Client: The target is a phage ABA sandwich domain-containing protein from Desulfovibrionaceae.

Target sequence: MPDAKIEKVEKQLQQVFGDEMPANPTKDISAALQLAECLEAKGFSFAMKDCCPKSLDDSLWRAVFSKDETKFMAEDAQSAVAICVAAVDALSSE

Starting minibinder: SRKLSREEKLELLDEKIRELEKERGAKIPPKQFRKLEEKFLIGLARGLDREELDDFSIRFAKNSGISPEDIIEAFYFALFRGQ

Predicted complex (target, then binder):
């Protein structure tokens, strides 16, 4: 189940970014943040929230891209996945 | 120092935390250390929420024996020494 979600997102990112896609954006938070910077360059605002800020063991991250009063939000236990899913949704709406 | 990448700043944080583990006789579980690293990298990109860091650090201290002040100092050391 998680592997299918990740595979779908990576395929969609590859279709949008091609050779410019950072390596392993669903697994590497630094790569995911590079994607966020690319969306900011396209006019999106990016926000990130730790939904479990006091937990040492539990993680739920919320990534939001906003443009023209429209928000594209995703949540995932893995911060990089949350960013990538929200990014794909934002880019697909253009 | 000059032109440190996010990854290099993370290495400074990791080194500082490892020093603290040694000095305090503490051992941080890998899953918890990974969440600490994620908060650091996201903080570099989006700004650090000090209240959240304080709350997380207090819980981290209860689990590890590394004081909240030591954790916060390690964060700021890595954030600013790598500018």
């Amino acid at each position: 189940m998680p592997d299918a979600k990740i595979e779908k997102v990576e395929k969609q990112l590859q279709q949008v970014f091609g050779d410019e896609m950072p390596a392993n954006p669903t697994k590497d938070i630094s790569a995911a943040l590079q994607l966020a910077e690319c969306l900011e360059a396209k006019g999106f605002s990016f926000a990130m929230k730790d939904c479990c800020p006091k937990s040492l063991d539990d993680s739920l991250w919320r990534a939001v891209f906003s443009k023209d009063e429209t928000k594209f939000m995703a949540e995932d236990a893995q911060s990089a996945v949350a960013i990538c899913v929200a990014a794909v949704d934002a880019l697909s709406s253009e | 120092s000059r032109k440190l990448s996010r990854e290099e700043k993370l290495e400074l944080l990791d080194e500082k935390i490892r020093e603290l583990e040694k000095e305090r006789g503490a051992k941080i579980p890998p899953k918890q250390f990974r969440k600490l690293e994620e908060k650091f990298l996201i903080g570099l990109a989006r700004g650090l929420d000090r209240e959240e860091l304080d709350d997380f650090s207090i819980r981290f201290a209860k689990n590890s024996g590394i004081s909240p002040e030591d954790i916060i100092e390690a964060f700021y050391f890595a954030l600013f020494r790598g500018q």

Consultant: All the structures and binding outcomes here are computed predictions, and none is measured in an assay.

Client: Should the E7->D + R59->L mutant bind worse than the starting design?

Consultant: No, it is predicted to bind better, and both mutations carry forward. In the binder's first helix, D7 keeps the hydrogen bond to target S30. In its third helix, R59 reaches the backbone of target K54 but puts positive charge beside that lysine. L59 gives up the hydrogen bond and packs along target K54, S55 and L56. Relief of repulsion may help, though neither mutation is tested alone.

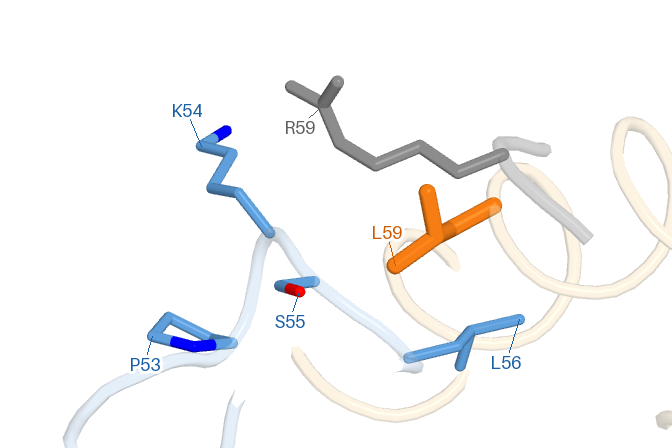
R59->L beside target P53, K54, S55 and L56, with the old side chain gray, the new one orange and target residues blue. The close-ups each come from a single predicted structure, whose polar contacts are dashed; the text goes by what most predictions agree on, which may be fewer bonds.

Client: Up, down or flat: predicted binding after Q32->W?

Consultant: Up, so W32 joins the best design so far. Like glutamine, this tryptophan in the binder's second helix packs on target L56 and hydrogen-bonds to target D57, although it no longer packs on D57. Its broad ring may cover the leucine better while still offering a hydrogen-bond donor.

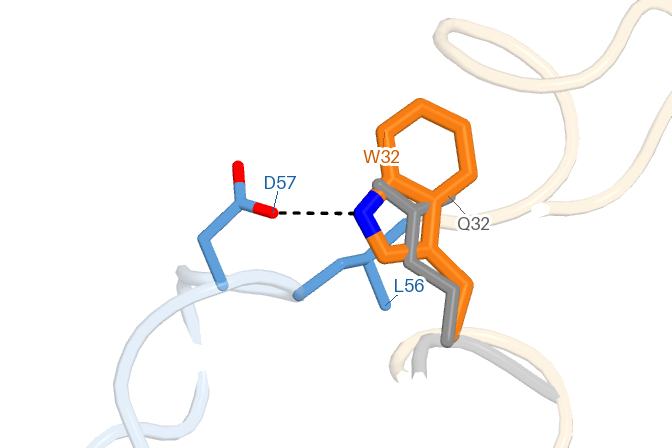
Q32->W with target L56 and D57.

Client: Tighter or looser after R46->I + L48->I + L53->V + L79->F?

Consultant: Tighter in the prediction, and all four stay. In the best design so far, R46 on the second helix has no lasting contact, whereas I46 rests against F46 and M48 on a target strand. That hydrophobic fit is a plausible contributor. The other three positions stay clear of the target but could affect the binder's fold, so the credit is shared.

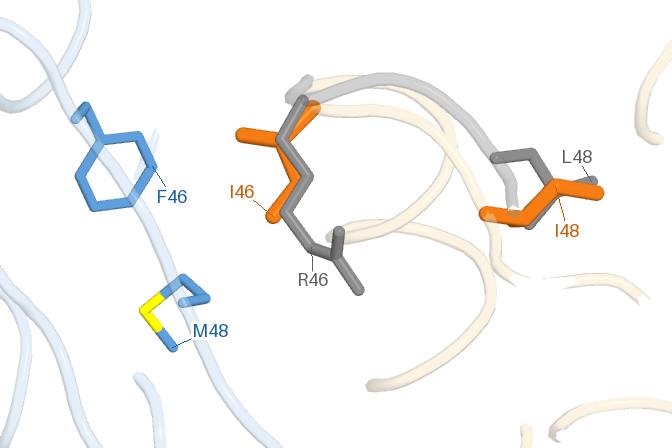
R46->I + L48->I near target F46 and M48.

Client: What is the verdict on E52->V: tighter, looser or the same?

Consultant: Much looser, as modelled. E52, in the binder's third helix, lies near the like charge of target D50, so removing it might seem helpful. But V52 makes no stable contact, binder W32 loses its hydrogen bond to target D57, and binder I46 leaves target M48. The local contacts hardly explain so large a drop; perhaps valine, a poor helix former, disturbs the binder's shape.

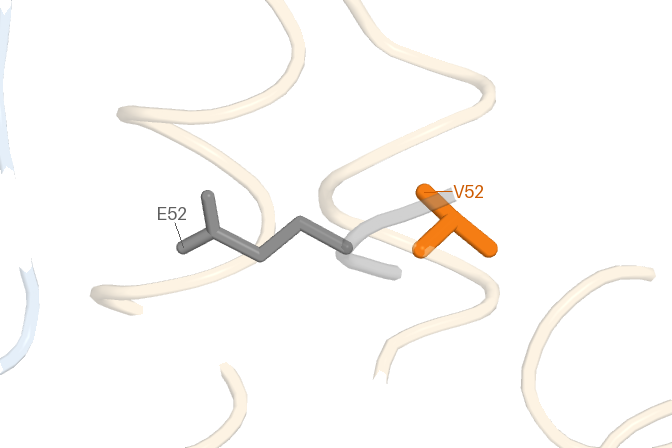
E52->V, with the old binder laid onto the new pose and no target residue close enough to draw.

Client: After K35->L + A45->V, does binding go down?

Consultant: Yes, it is expected to go down. Both sit in the binder's second helix. K35 forms a salt bridge with target D50 and hydrogen-bonds to the backbone of target C52, S55 and D58. Leucine can do neither and only packs on target L56. V45 adds target F46 to alanine's contact with target L33, but the lost lysine network probably matters more.

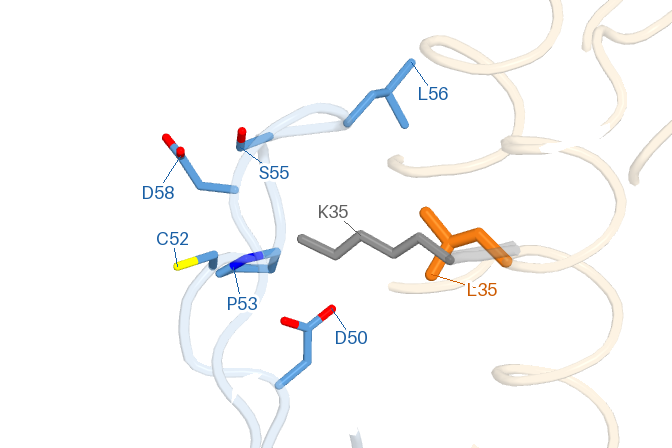
K35->L amid target D50, C52, S55, L56 and D58.

Client: Is binding lost with W32->R + A45->L?

Consultant: Yes, predicted binding declines sharply. R32 gains a salt bridge to target D57, and L45 still touches target L33. However, the binder shifts, breaking its K35 salt bridge to target D50 and its D7 hydrogen bond to target S30. Either mutation could be responsible, and an attractive new charge pair evidently need not improve the whole interface.

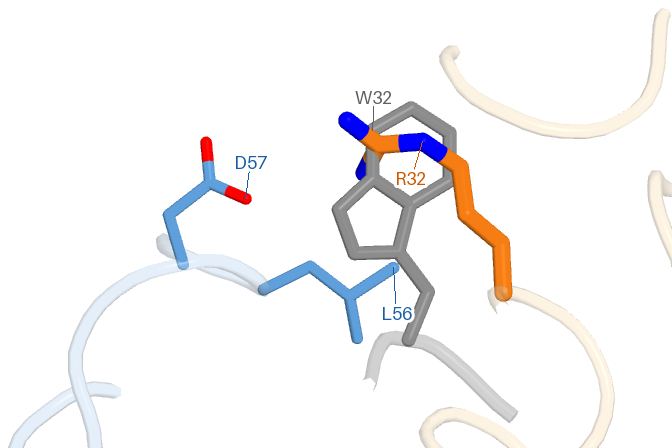
W32->R next to target L56 and D57.

Client: Should W32->Q + I46->R bind worse than the best design so far?

Consultant: No, it should bind about the same, so W32 and I46 remain. Both mutations restore starting residues. Q32 contacts target L56 and D57, while R46 trades packing on target M48 for a salt bridge to target E40 and a hydrogen bond to the target's F46 backbone. Those polar contacts may compensate, which cautions against treating W32 or I46 as essential.

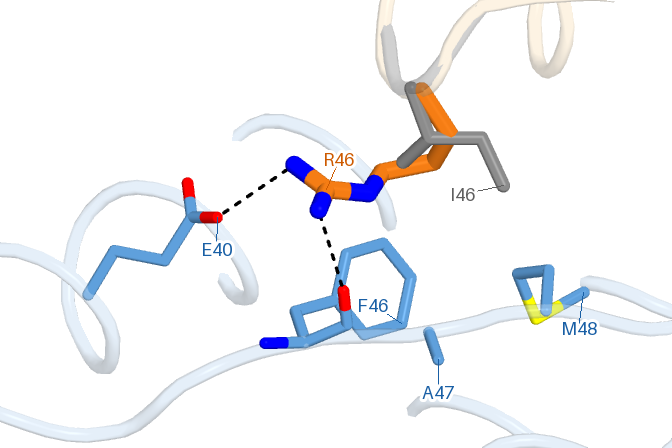
I46->R with target E40, F46, A47 and M48.

Client: Up, down or flat after A26->V + L59->I?

Consultant: Up, by the prediction, making this the best design so far. V26 sits in a binder loop without a steady target contact. I59 keeps leucine's packing on target K54 and L56 but drops S55, and binder E38 loses a hydrogen bond to target W61. These contacts do not explain the gain, which could come from either mutation.

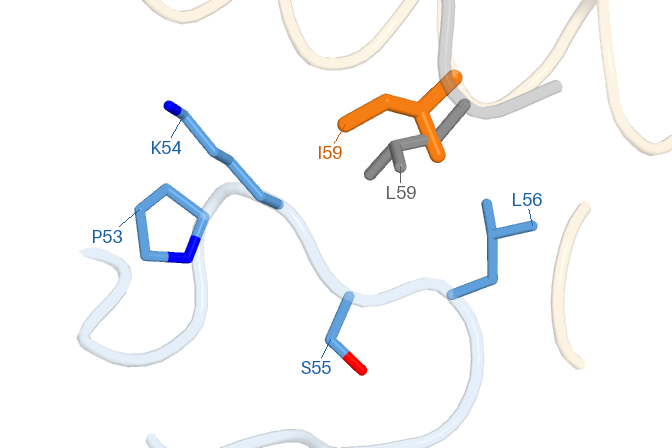
L59->I beside target P53, K54, S55 and L56.

Client: Tighter or looser with G43->Q + E69->K?

Consultant: Neither, really: predicted binding is level, and the pair is not kept. These positions, in the binder's second and fourth helices, do not engage the target before or after, which fits the lack of effect.

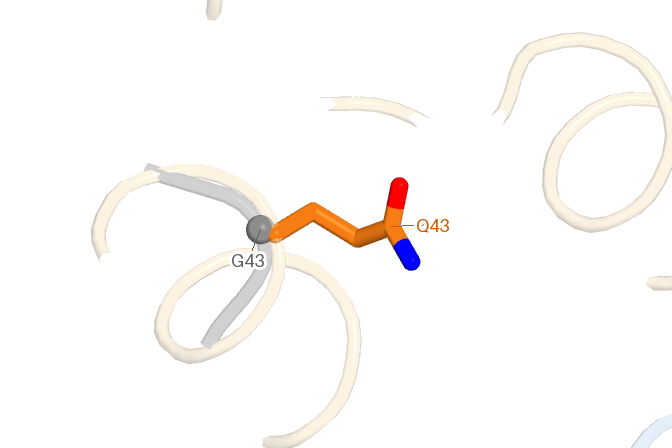
G43->Q, with no target residue near enough to draw.

Client: What is your verdict on I42->G + I46->D + F56->Y + F60->L?

Consultant: Far looser in the prediction, with no reliable bound arrangement. Binder I42 normally nestles against target I29, M48 and W61, and glycine removes that side chain. D46 brings charge to a hydrophobic contact, while binder F56 and F60, both replaced, normally pack on target L56. Disrupting both nonpolar patches is a likely cause, but the individual effects cannot be separated.

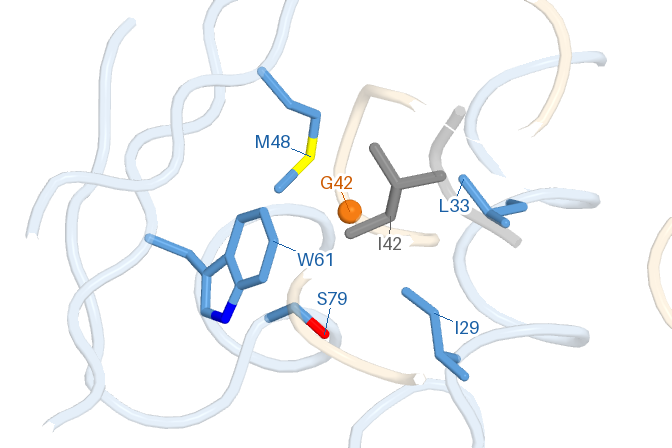
I42->G near target I29, M48 and W61, with the mutant laid onto the earlier design's pose.

Client: Does binding fall after K31->H + K35->N + F60->V + N63->W?

Consultant: Yes, it is predicted to fall steeply, and the binder cannot be placed with confidence. All four original residues hold the same target loop: K31 at D57, K35 along the backbone, and F60 and N63 at L56. Asparagine is short and uncharged, so it probably cannot replace K35, though the other mutations may also hurt.

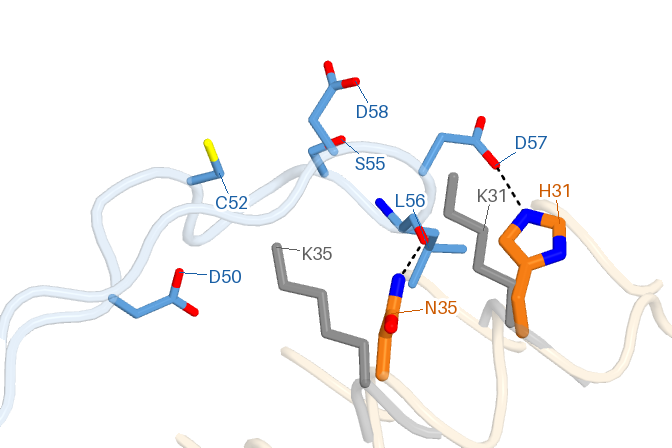
K35->N + K31->H around target D50, C52, S55, L56, D57 and D58.

Client: Is binding lost with D54->E?

Consultant: No, it is preserved in the model, with no gain to carry forward. This third-helix position keeps its charge, and neither side chain makes a lasting target contact.

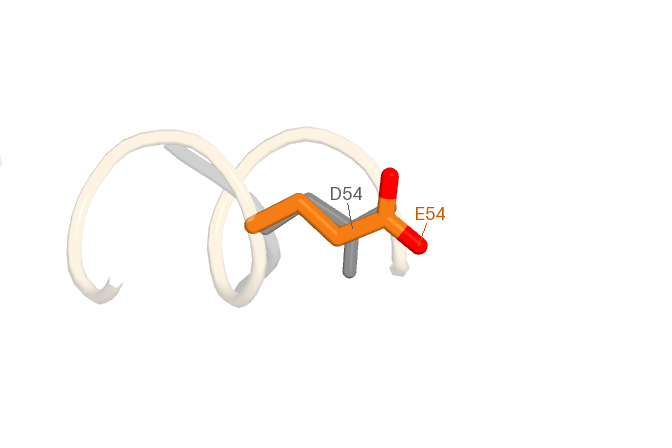
D54->E, with no target residue within drawing range.

Client: Should D54->E + N63->K bind worse than the best design so far?

Consultant: No, it should be about equal, and neither is adopted. E54 again stays off the target, and K63 packs on target L56 as asparagine does. Since D54->E alone is neutral, binder position 63 appears to tolerate lysine, perhaps because its carbon chain supplies the packing.

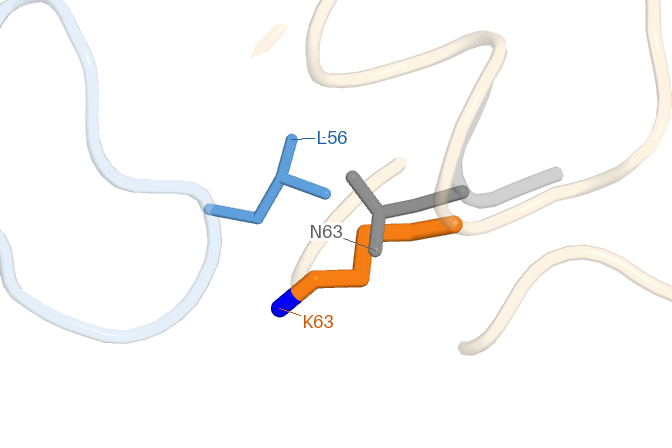
N63->K beside target L56.

Client: Up, down or flat for K35->Q + I42->R?

Consultant: Far down, as computed, and no dependable binding position emerges. Glutamine can donate hydrogen bonds but lacks the charge to pair with target D50. Arginine brings a long, charged side chain to the patch formed by target I29, M48 and W61. Either change could undermine the second helix's hold.

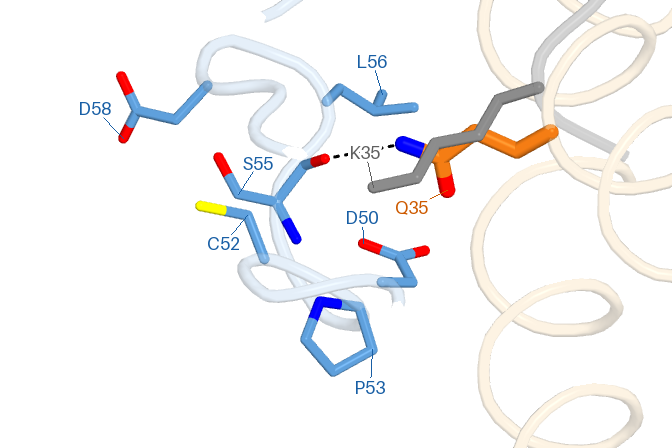
K35->Q among target D50, C52, S55, L56 and D58.

Client: Tighter or looser after D7->T + E52->Q?

Consultant: Looser, the prediction says. T7 loses the hydrogen bond to target S30. Q52 still packs on target P53 and removes the like charge near target D50, yet the pair does worse. The lost bond may be the cause, but valine also fares poorly at binder position 52, so glutamate may have a role that its contacts do not reveal.

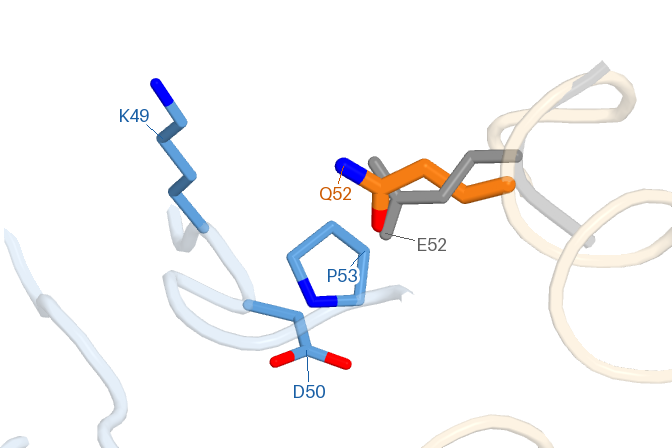
E52->Q near target K49, D50 and P53.

Client: And the verdict on E38->I + L41->V?

Consultant: Predicted to be looser. In the second helix, I38 keeps glutamate's packing on target W61 but cannot hydrogen-bond to target S79. V41 packs on target I29, which leucine only grazes, while binder D7 loses its bond to target S30. The extra nonpolar contact seems not to make up for the polar losses.

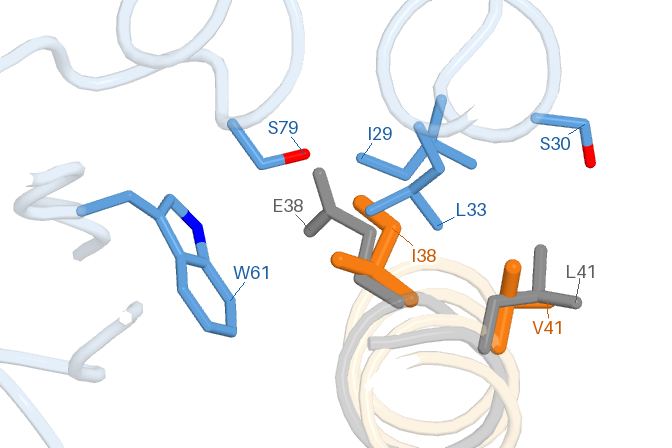
E38->I + L41->V with target I29, S30, L33, W61 and S79.

Client: Does binding go down after R6->K + K31->N + I42->A + F56->Y?

Consultant: Yes, modelled binding goes down. K6 preserves the salt bridge to target E37, and Y56 packs on target K54 and L56, although binder F60 leaves L56. N31 loses the hydrogen bond to the target's D57 backbone, and A42 reaches only target M48, missing I29 and W61. Those two shortened side chains are the likeliest causes, though neither is isolated.

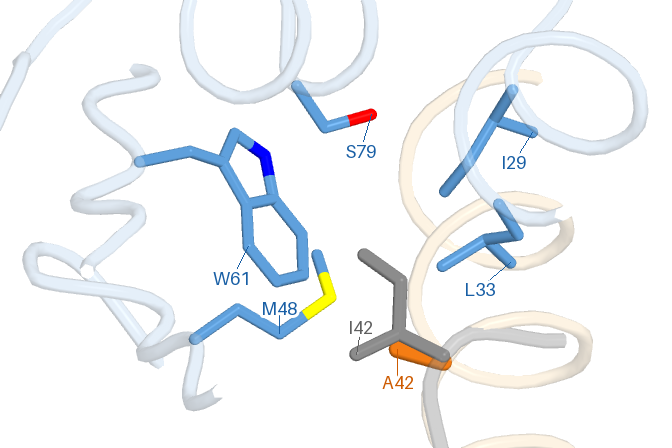
I42->A facing target I29, L33, M48 and W61.

Client: Is binding lost with K35->L + F56->P?

Consultant: Yes, a large decline is predicted. L35 gives up the lysine's salt bridge and backbone hydrogen bonds, and only brushes target L56. P56 abandons the packing on target L56 and may distort the third helix, as proline often does. Binder K31 also lets go of target D57, and binder D7 of target S30.

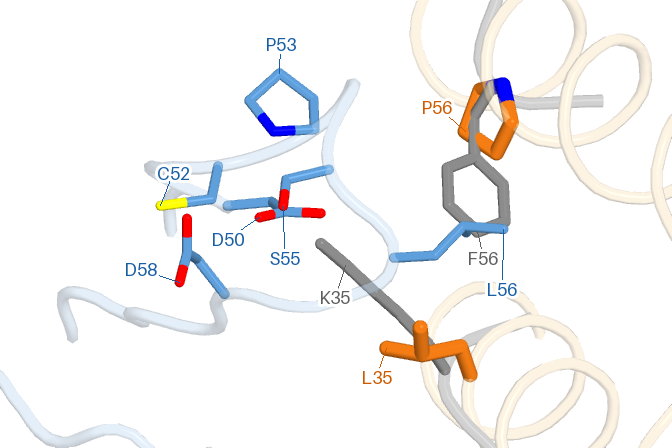
K35->L + F56->P by target D50, C52, P53, S55, L56 and D58.

Client: Which design comes out best overall?

Consultant: The one reached with A26->V + L59->I. Relative to the start, it carries E7->D + A26->V + Q32->W + R46->I + L48->I + L53->V + R59->I + L79->F. It is predicted to bind far better, with a confidently modelled interface.

Final sequence: SRKLSRDEKLELLDEKIRELEKERGVKIPPKWFRKLEEKFLIGLAIGIDREEVDDFSIIFAKNSGISPEDIIEAFYFAFFRGQ

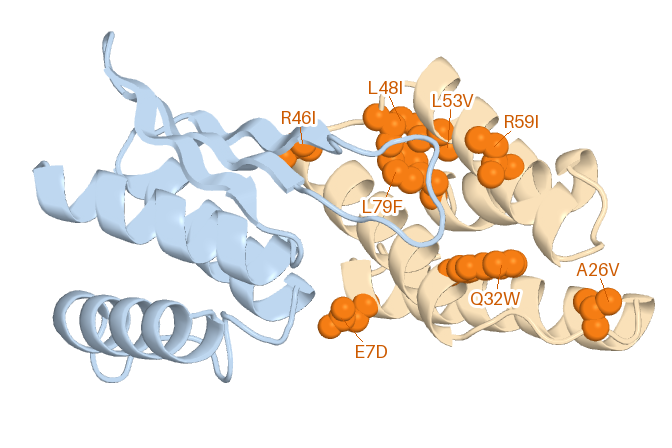
The whole final complex, with the target pale blue, the binder pale orange and side chains that differ from the start as orange spheres.

Client: What does this target want from a binder?

Consultant: The predictions favor a lysine at binder position 35, pairing with target D50 and bonding to the adjoining loop's backbone, with binder K39 also meeting D50. They favor a substantial hydrophobic residue at binder position 42, against target I29, M48 and W61. Every mutant replacing K35 or I42 fares worse, although always alongside other changes.

Around target L56, they favor nonpolar packing from binder W32, F56, F60 and isoleucine or leucine at 59. Binder positions 32, 46 and 63 allow some polar alternatives. The favored polar contacts run from binder R6 to target E37, D7 to target S30, K31 to target D57 and E38 to target S79.

The predictions argue against removing the charge at binder position 35, shrinking or charging 42, and placing proline at 56. They also favor leaving binder A45 small and E52 in place, even though that glutamate sits beside a like charge.